# Substitutions in a minibinder against a Burkholderia DUF6878 protein

The starting design is a 76-residue helical minibinder that rests its first two helices on a DUF6878 domain-containing protein from Burkholderia.

Target sequence: MNAAAVSPDALLTANKPILLHALRSVGAASAVVSYSGSGDEGNANEVHIFDADNAVIAPTIEVEVNEATSLYGDGKWTTNPVVRVRPLVEALSDFADWAIALYHSGFQDGNGGEGDVTFDVESGTVRMDHRAAYIEYDHQAHDL

Starting design: SRELIIGALKRRMKKALEKTEESDLESVIEKFGAAHAFLVSLLELNKNNPEFVKELEEIFEEFEKEFIKRFEEANS

Predicted complex (target, then binder):
């Protein structure tokens, strides 16, 4: 692999204000992207968008967001940032995937994990709450 | 999380294989390029763990074979 990587931090930084603005434009107060992974398959992210009355809404607007793409040419791969138009729901899910890549990409969590990425429109904040999976044993002993 | 990252990579690869009414050549190339770029970022983030890097590359190579197969079917 000779391609230069696109920074996840750069994508998150560029897309955060775009996504918060899009959420405001559809009357959302918040959005939550829920992720989970066990085994090698991983579950699809779930996206829920809420209005100011905490009711779920389902906007179908599209947004112009920063992404990464690779092209092959002149005997090599190149990887570059690109701007693409995506459904808002898809863009929110992709944001969470890049956040997972940045903060939880490593091998240190052998059992998977789950969490939420919460967009709060009024405060202008995005927060990741990650819950690492672990295994507990119920230890019992019996004299025979 | 290894499993979260493998899951995220696989979801992007599955998007590239999705059969839609718009399964034209440009769409296939775009989705493959997006999955490859995500992989490249993962490899850089994990470059100090060569066993995980090898695992990620092996997952992508297997998926790439399926991708090329579908690409050839769409282009025939």
């Amino acid at each position: 692999m000779n391609a230069a990587a696109v920074s996840p931090d750069a994508l998150l930084t560029a897309n955060k204000p775009i996504l918060l603005h899009a959420l405001r434009s559809v009357g959302a107060a918040s959005a939550v992207v829920s992720y989970s992974g066990s085994g090698d398959e991983g579950n699809a992210n779930e996206v829920h968008i809420f209005d100011a009355d905490n009711a779920v809404i389902a906007p179908t607007i599209e947004v112009e967001v920063n992404e990464a793409t690779s092209l092959y040419g002149d005997g090599k791969w190149t990887t570059n940032p690109v701007v693409r138009v995506r459904p808002l729901v898809e863009a929110l899910s992709d944001f969470a995937d890049w956040a997972i890549a940045l903060y939880h990409s490593g091998f240190q969590d052998g059992n998977g994990g789950e969490g939420d990425v919460t967009f709060d429109v009024e405060s202008g904040t995005v927060r990741m709450d990650h819950r690492a999976a672990y295994i507990e044993y119920d230890h019992q002993a019996h004299d025979l | 999380s290894r499993e979260l990252i493998i899951g995220a990579l696989k979801r992007r690869m599955k998007k590239a294989l999705e059969k839609t009414e718009e399964s034209d050549l440009e769409s296939v190339i775009e989705k493959f390029g997006a999955a490859h770029a995500f992989l490249v970022s993962l490899l850089e983030l994990n470059k100090n763990n060569p066993e995980f890097v090898k695992e990620l590359e092996e997952i992508f190579e297997e998926f790439e074979k399926e991708f090329i197969k579908r690409f050839e079917e769409a282009n025939s």

The binder's N-terminus lies among glycine-rich target loops, with Leu4 and Ile5 against target Ile100. Further along helix 1, Arg11, Arg12 and Lys15 face an acidic patch formed by target Glu90, Asp94 and Asp97. On helix 2, His36 and Ala37 meet the target strand around Ser70, while Phe38, Leu42 and Leu45 gather around target Ala101. All structures and effects on binding described here are computed predictions, not laboratory measurements.

## Met13Gln + Ser41Asn

In the Met13Gln + Ser41Asn mutant, predicted binding is about as strong as in the starting design, which remains the baseline. Neither side chain at position 13 makes steady contact. Asn41 keeps serine's hydrogen bond to the backbone of target Val6 and its packing on Trp98, and also reaches Pro8. Binder Val40, Leu43 and Glu44 lose contacts with the target's N-terminus.

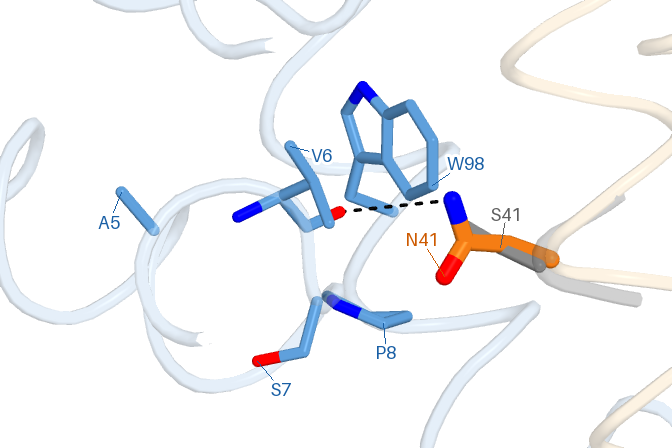
Ser41Asn is shown with the old side chain gray, the new one orange, and target residues including Val6, Pro8 and Trp98 blue. The close-ups each come from a single predicted structure, whose polar contacts are dashed; the description keeps to bonds found in a majority of the models.

## Ser23Lys

The binder with Ser23Lys is expected to bind more avidly than the baseline. This loop position has no steady target contact before or after, and binder Arg2 loses a backbone hydrogen bond to target Gly106, so the contacts do not explain the gain. Ser23Lys is carried forward into the baseline.

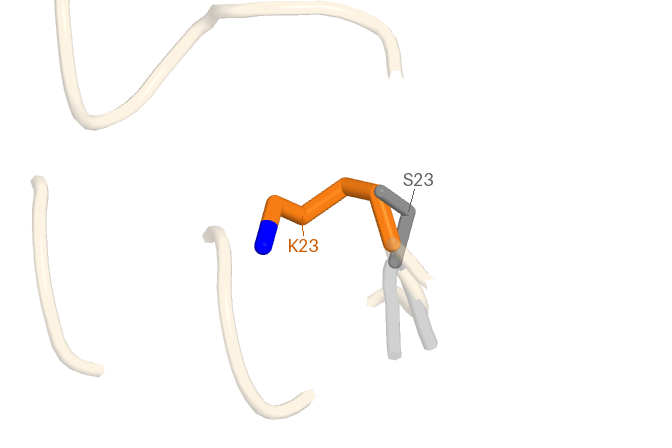
Ser23Lys is shown with no target residue near enough to draw.

## Leu42Phe

Predicted affinity drops with Leu42Phe, and the substitution is not kept. Phenylalanine touches target Ala101 as leucine does, but binder Phe38 loses its packing on that alanine, as does Asn46 on target Ser105. The rigid, larger ring may crowd its neighbors on helix 2.

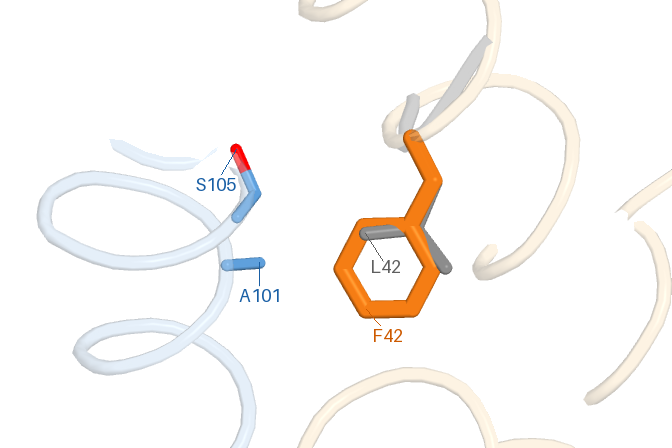
Leu42Phe is shown beside target Ala101 and Ser105.

## Arg2Ser + Ala37Ile

If Arg2Ser + Ala37Ile is applied to the baseline, modelled binding falls sharply. Position 2 only grazes the target either way. Ile37 adds contacts with target Val6 and Thr79 but loses alanine's backbone hydrogen bond to Ser70, and binder Lys10 and Arg11 also lose polar contacts. A branched side chain may push helix 2 off the strand, although the pair's effects are not separated. Neither is kept.

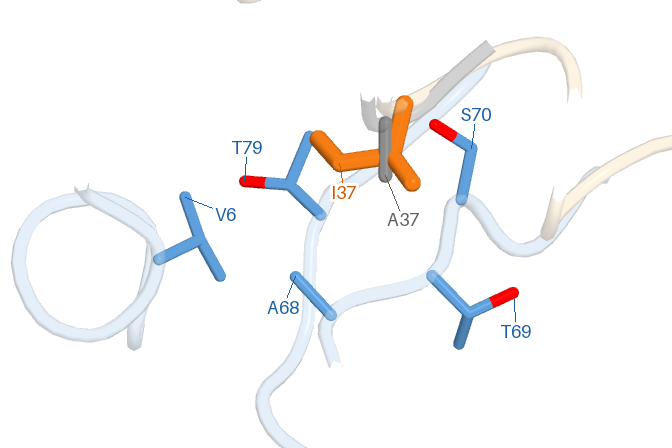
Ala37Ile is shown among target Val6, Ala68, Thr69, Ser70 and Thr79.

## Glu30Ser + Leu42Glu

Built from the baseline, Glu30Ser + Leu42Glu is predicted to be much the weaker binder and is set aside. Ser30 trades salt bridges with target Arg84 and Arg86 for a hydrogen bond to Arg84. Glu42 still lies on target Ala101, putting a carboxylate where leucine offers a nonpolar surface. Lost charge pairing, the cost of stripping water from that carboxylate, or both could be responsible.

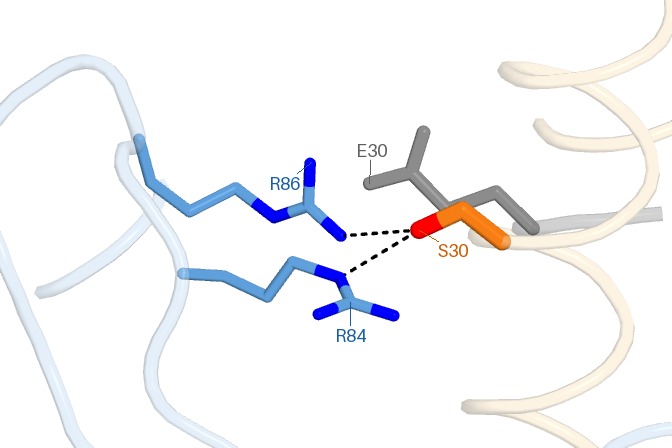
Glu30Ser is shown with target Arg84 and Arg86.

## Ser1Tyr

Ser1Tyr strongly destabilizes the modelled complex relative to the baseline, so serine stays. The ring lies against target His104, Phe107 and His130 and hydrogen-bonds to Gln140. However, the backbone hydrogen bond to target His104 disappears, and binder Ile5 loses its packing on target Ile100 and Ala101. Accommodating the ring may unseat the start of helix 1.

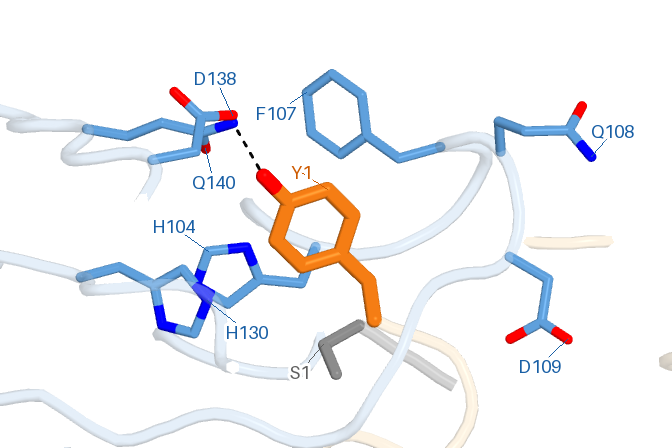
Ser1Tyr is shown with target residues including His104, Phe107, His130 and Gln140.

## Ser1Leu + Gly7Tyr

In the Ser1Leu + Gly7Tyr mutant, predicted binding is far weaker than in the baseline. Leu1 rests on target His104 and Phe107, and its backbone bonds to Gly110 and Gly112 instead of His104. Where binder Gly7 only brushes the target, tyrosine presses into the loop from Gly37 to Gly42. Bulk at either site may distort the fit, and neither substitution is retained.

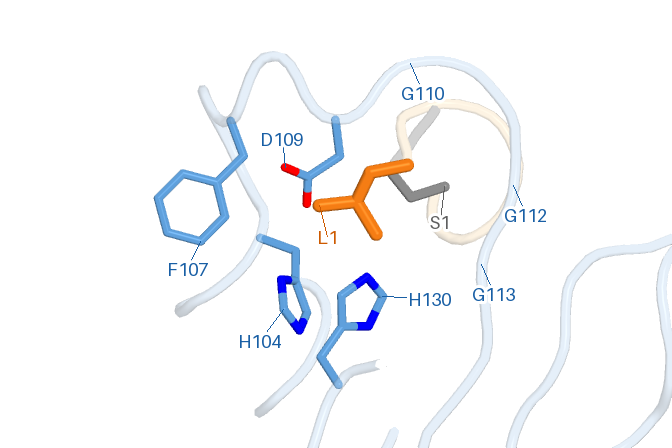
Ser1Leu is shown with target residues including His104, Phe107, Gly110 and Gly112.

## Ala37Phe

The binder with Ala37Phe is expected to bind far less avidly than the baseline, and alanine stays. The ring reaches target Val6, Thr79 and Trp98, but the backbone hydrogen bond to Ser70 is lost, as it is with isoleucine. This single substitution supports the inference that position 37 must be small for helix 2 to sit close to the strand.

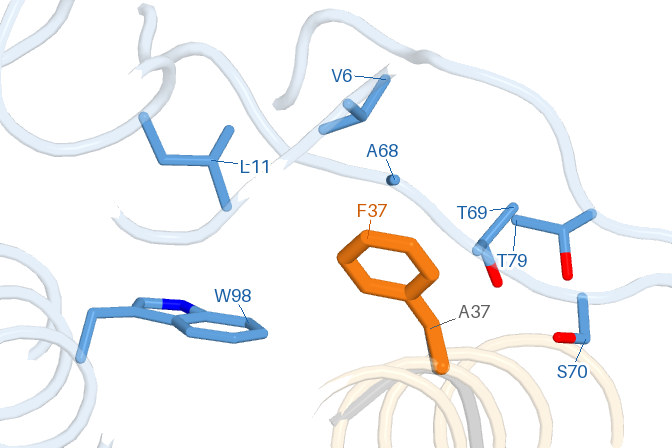
Ala37Phe is shown with target residues including Val6, Ser70, Thr79 and Trp98.

## Glu3Arg

Predicted affinity is essentially flat with Glu3Arg, leaving the baseline in place. Arginine exchanges glutamate's hydrogen bond to the backbone of target Gly112 for bonds to Ser38 and Gly110, and forms a salt bridge with Asp40. Losses elsewhere may offset this: binder Lys10 gives up its hydrogen bond to target Asp40, and Arg11 its salt bridge with target Asp97.

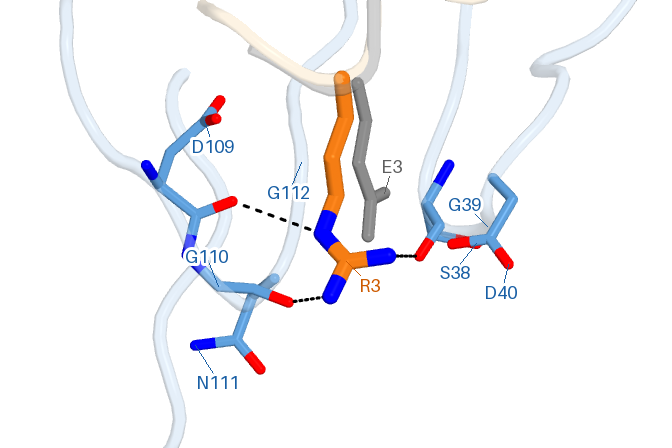
Glu3Arg is shown with target residues including Ser38, Asp40, Gly110 and Gly112.

## Glu30Lys + Phe32Ile

If Glu30Lys + Phe32Ile is applied, computed binding stays about level, and the baseline is unchanged. Lys30 forfeits the salt bridges with target Arg84 and Arg86, and Ile32 scarcely reaches target Trp77, on which phenylalanine rests. These contacts appear dispensable, which suggests, without proving, that Leu42Glu is the costlier half of Glu30Ser + Leu42Glu.

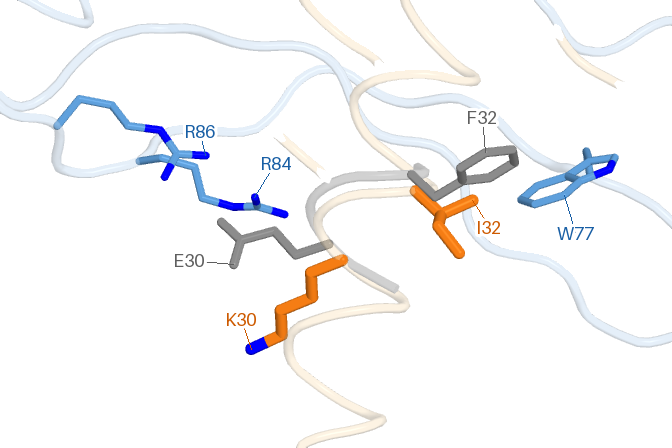
Glu30Lys + Phe32Ile is shown with target Trp77, Arg84 and Arg86.

## Arg12Gln + Asn49Asp

Built from the baseline, Arg12Gln + Asn49Asp is predicted to be the stronger binder. Gln12 replaces salt bridges to target Asp94 and Asp97 with a hydrogen bond to Asp94, while loop position 49 has no steady contact in either form. Binder Ala8, Arg11 and Lys14 gain packing on target Asp97, Asn43 and Gly42, respectively. Helix 1 may settle better with the shorter glutamine, but neither substitution can be credited alone. Both join Ser23Lys in the baseline.

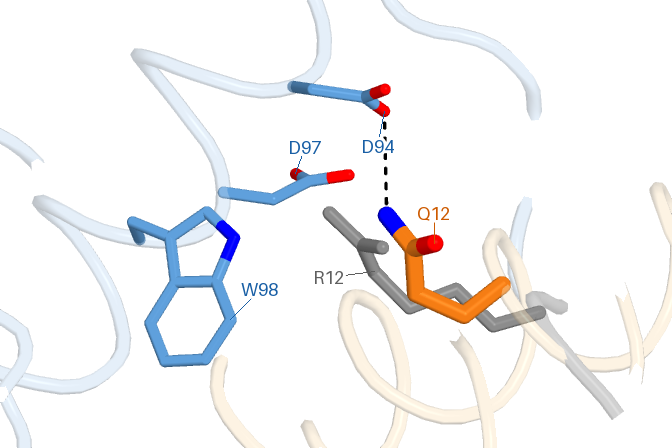
Arg12Gln is shown with target Asp94, Asp97 and Trp98.

## Glu61Asp

Glu61Asp leaves the predicted stability of the complex about the same and is not adopted. It shortens an acidic side chain on helix 3, where neither residue has steady contact with the target.

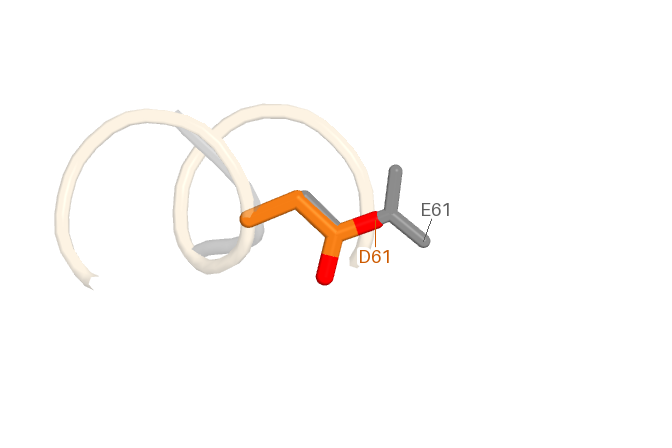
Glu61Asp is shown with no target residue within drawing range.

## His36Phe + Phe38Lys

In the His36Phe + Phe38Lys mutant, predicted binding is much weaker than in the baseline. Phe36 keeps histidine's packing on target Ser70 and Trp77 but lacks its hydrogen bond to Ser70. Lys38 pairs with target Asp94 and Asp97 and still touches Trp98, but no longer Ala101. Binder Leu4 and Ile5 also slip off target His104. The new salt bridges may be poor compensation for the aromatic packing and the hydrogen bond, and the pair is dropped.

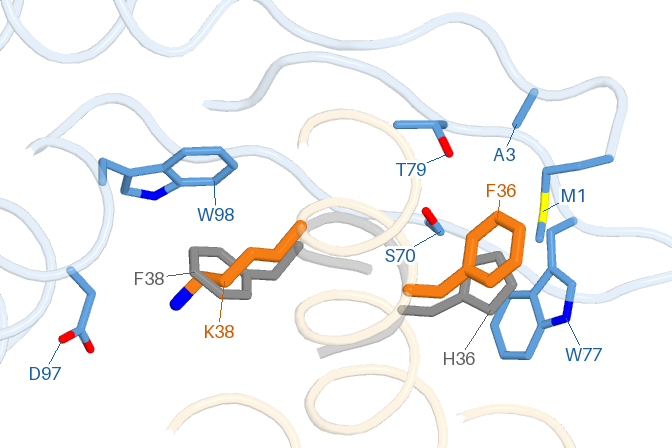
His36Phe + Phe38Lys is shown with target residues including Ser70, Trp77, Asp97 and Trp98.

## Leu45Met

The binder with Leu45Met is expected to bind about as avidly as the baseline, which keeps leucine. Methionine retains contact with target Pro8 and Leu102 and swaps Ala101 for Ser105. A flexible nonpolar side chain of similar size seems to serve equally well here.

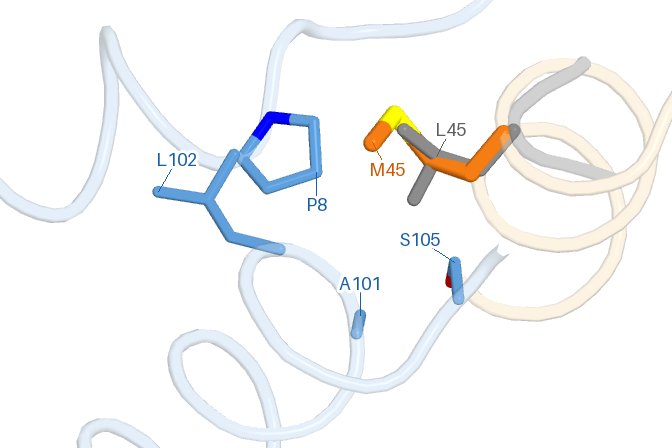
Leu45Met is shown with target Pro8, Ala101, Leu102 and Ser105.

## Ala34Gln

Predicted affinity holds roughly steady with Ala34Gln, which is not carried forward. Alanine only skims target Ala68 and Thr69, whereas glutamine extends to hydrogen-bond with target Asp94. That bond may do little more than replace bonds to water.

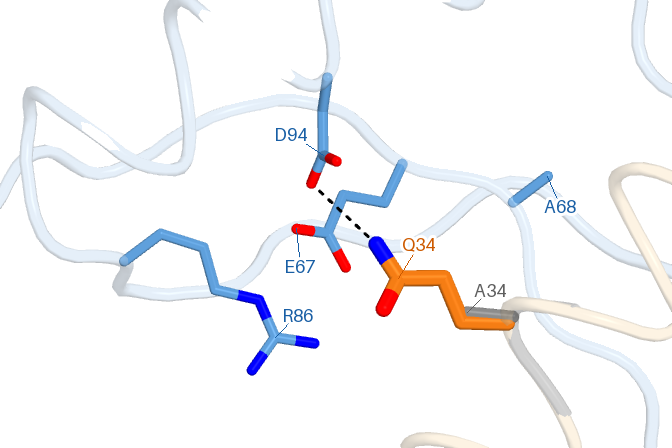
Ala34Gln is shown with target Glu67, Ala68, Arg86 and Asp94.

## His36Phe

If His36Phe alone is applied to the baseline, modelled binding goes down, so histidine stays. Packing on target Ser70 and Trp77 persists, which points to the lost side-chain hydrogen bond to Ser70 as the likely cause. The decline is smaller than with His36Phe + Phe38Lys, implying that Phe38Lys adds a penalty in that pair.

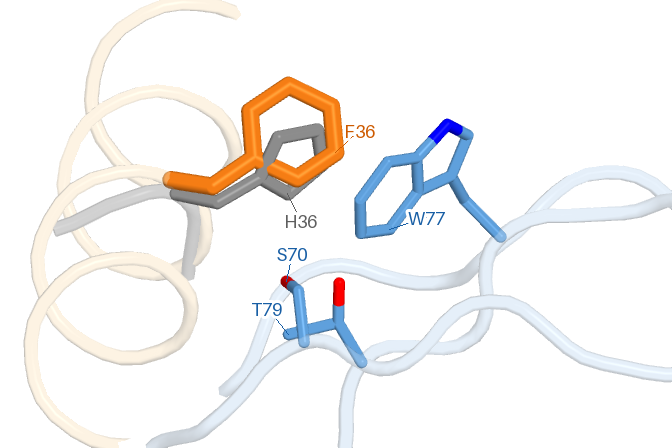
His36Phe is shown with target Ser70, Trp77 and Thr79.

## The resulting design and its interface

The best design in the series carries Arg12Gln + Ser23Lys + Asn49Asp and is predicted to bind far better than the starting design.

Final design: SRELIIGALKRQMKKALEKTEEKDLESVIEKFGAAHAFLVSLLELNKNDPEFVKELEEIFEEFEKEFIKRFEEANS

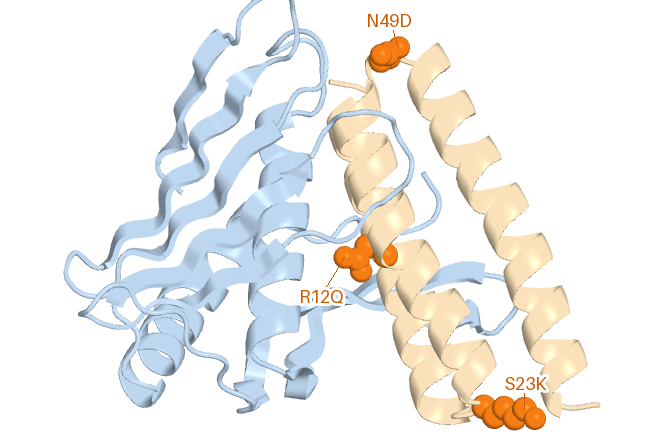
The whole final complex is shown with the target pale blue, the binder pale orange, and side chains that differ from the start as orange spheres.

On helix 1, the predictions favor a binder with nonpolar Leu4 and Ile5 near target His104, and with Arg11 and Lys15 facing the acidic patch, although these positions are not varied. Neutral glutamine at 12 is favored together with aspartate at 49. Lysine at 23 is also favored, for reasons the contacts do not reveal.

On helix 2, the predictions favor a hydrogen-bonding histidine at 36 and a small alanine at 37 against the target's Ser70 strand. Against the target helix bearing Trp98 and Ala101, they favor phenylalanine at 38, leucine at 42, and leucine or methionine at 45. Binder positions 3, 34 and 61 tolerate the substitutions tested, as do the pairs 13 and 41, and 30 and 32.

The predictions disfavor bulk at positions 1 and 37, phenylalanine at 36 or 42, and probably charge at 38 or 42. Tyrosine at 7 is suspect but is not tested alone. Across the series, added contacts do not improve predicted binding when they displace the hydrogen bonds and close nonpolar packing already in place.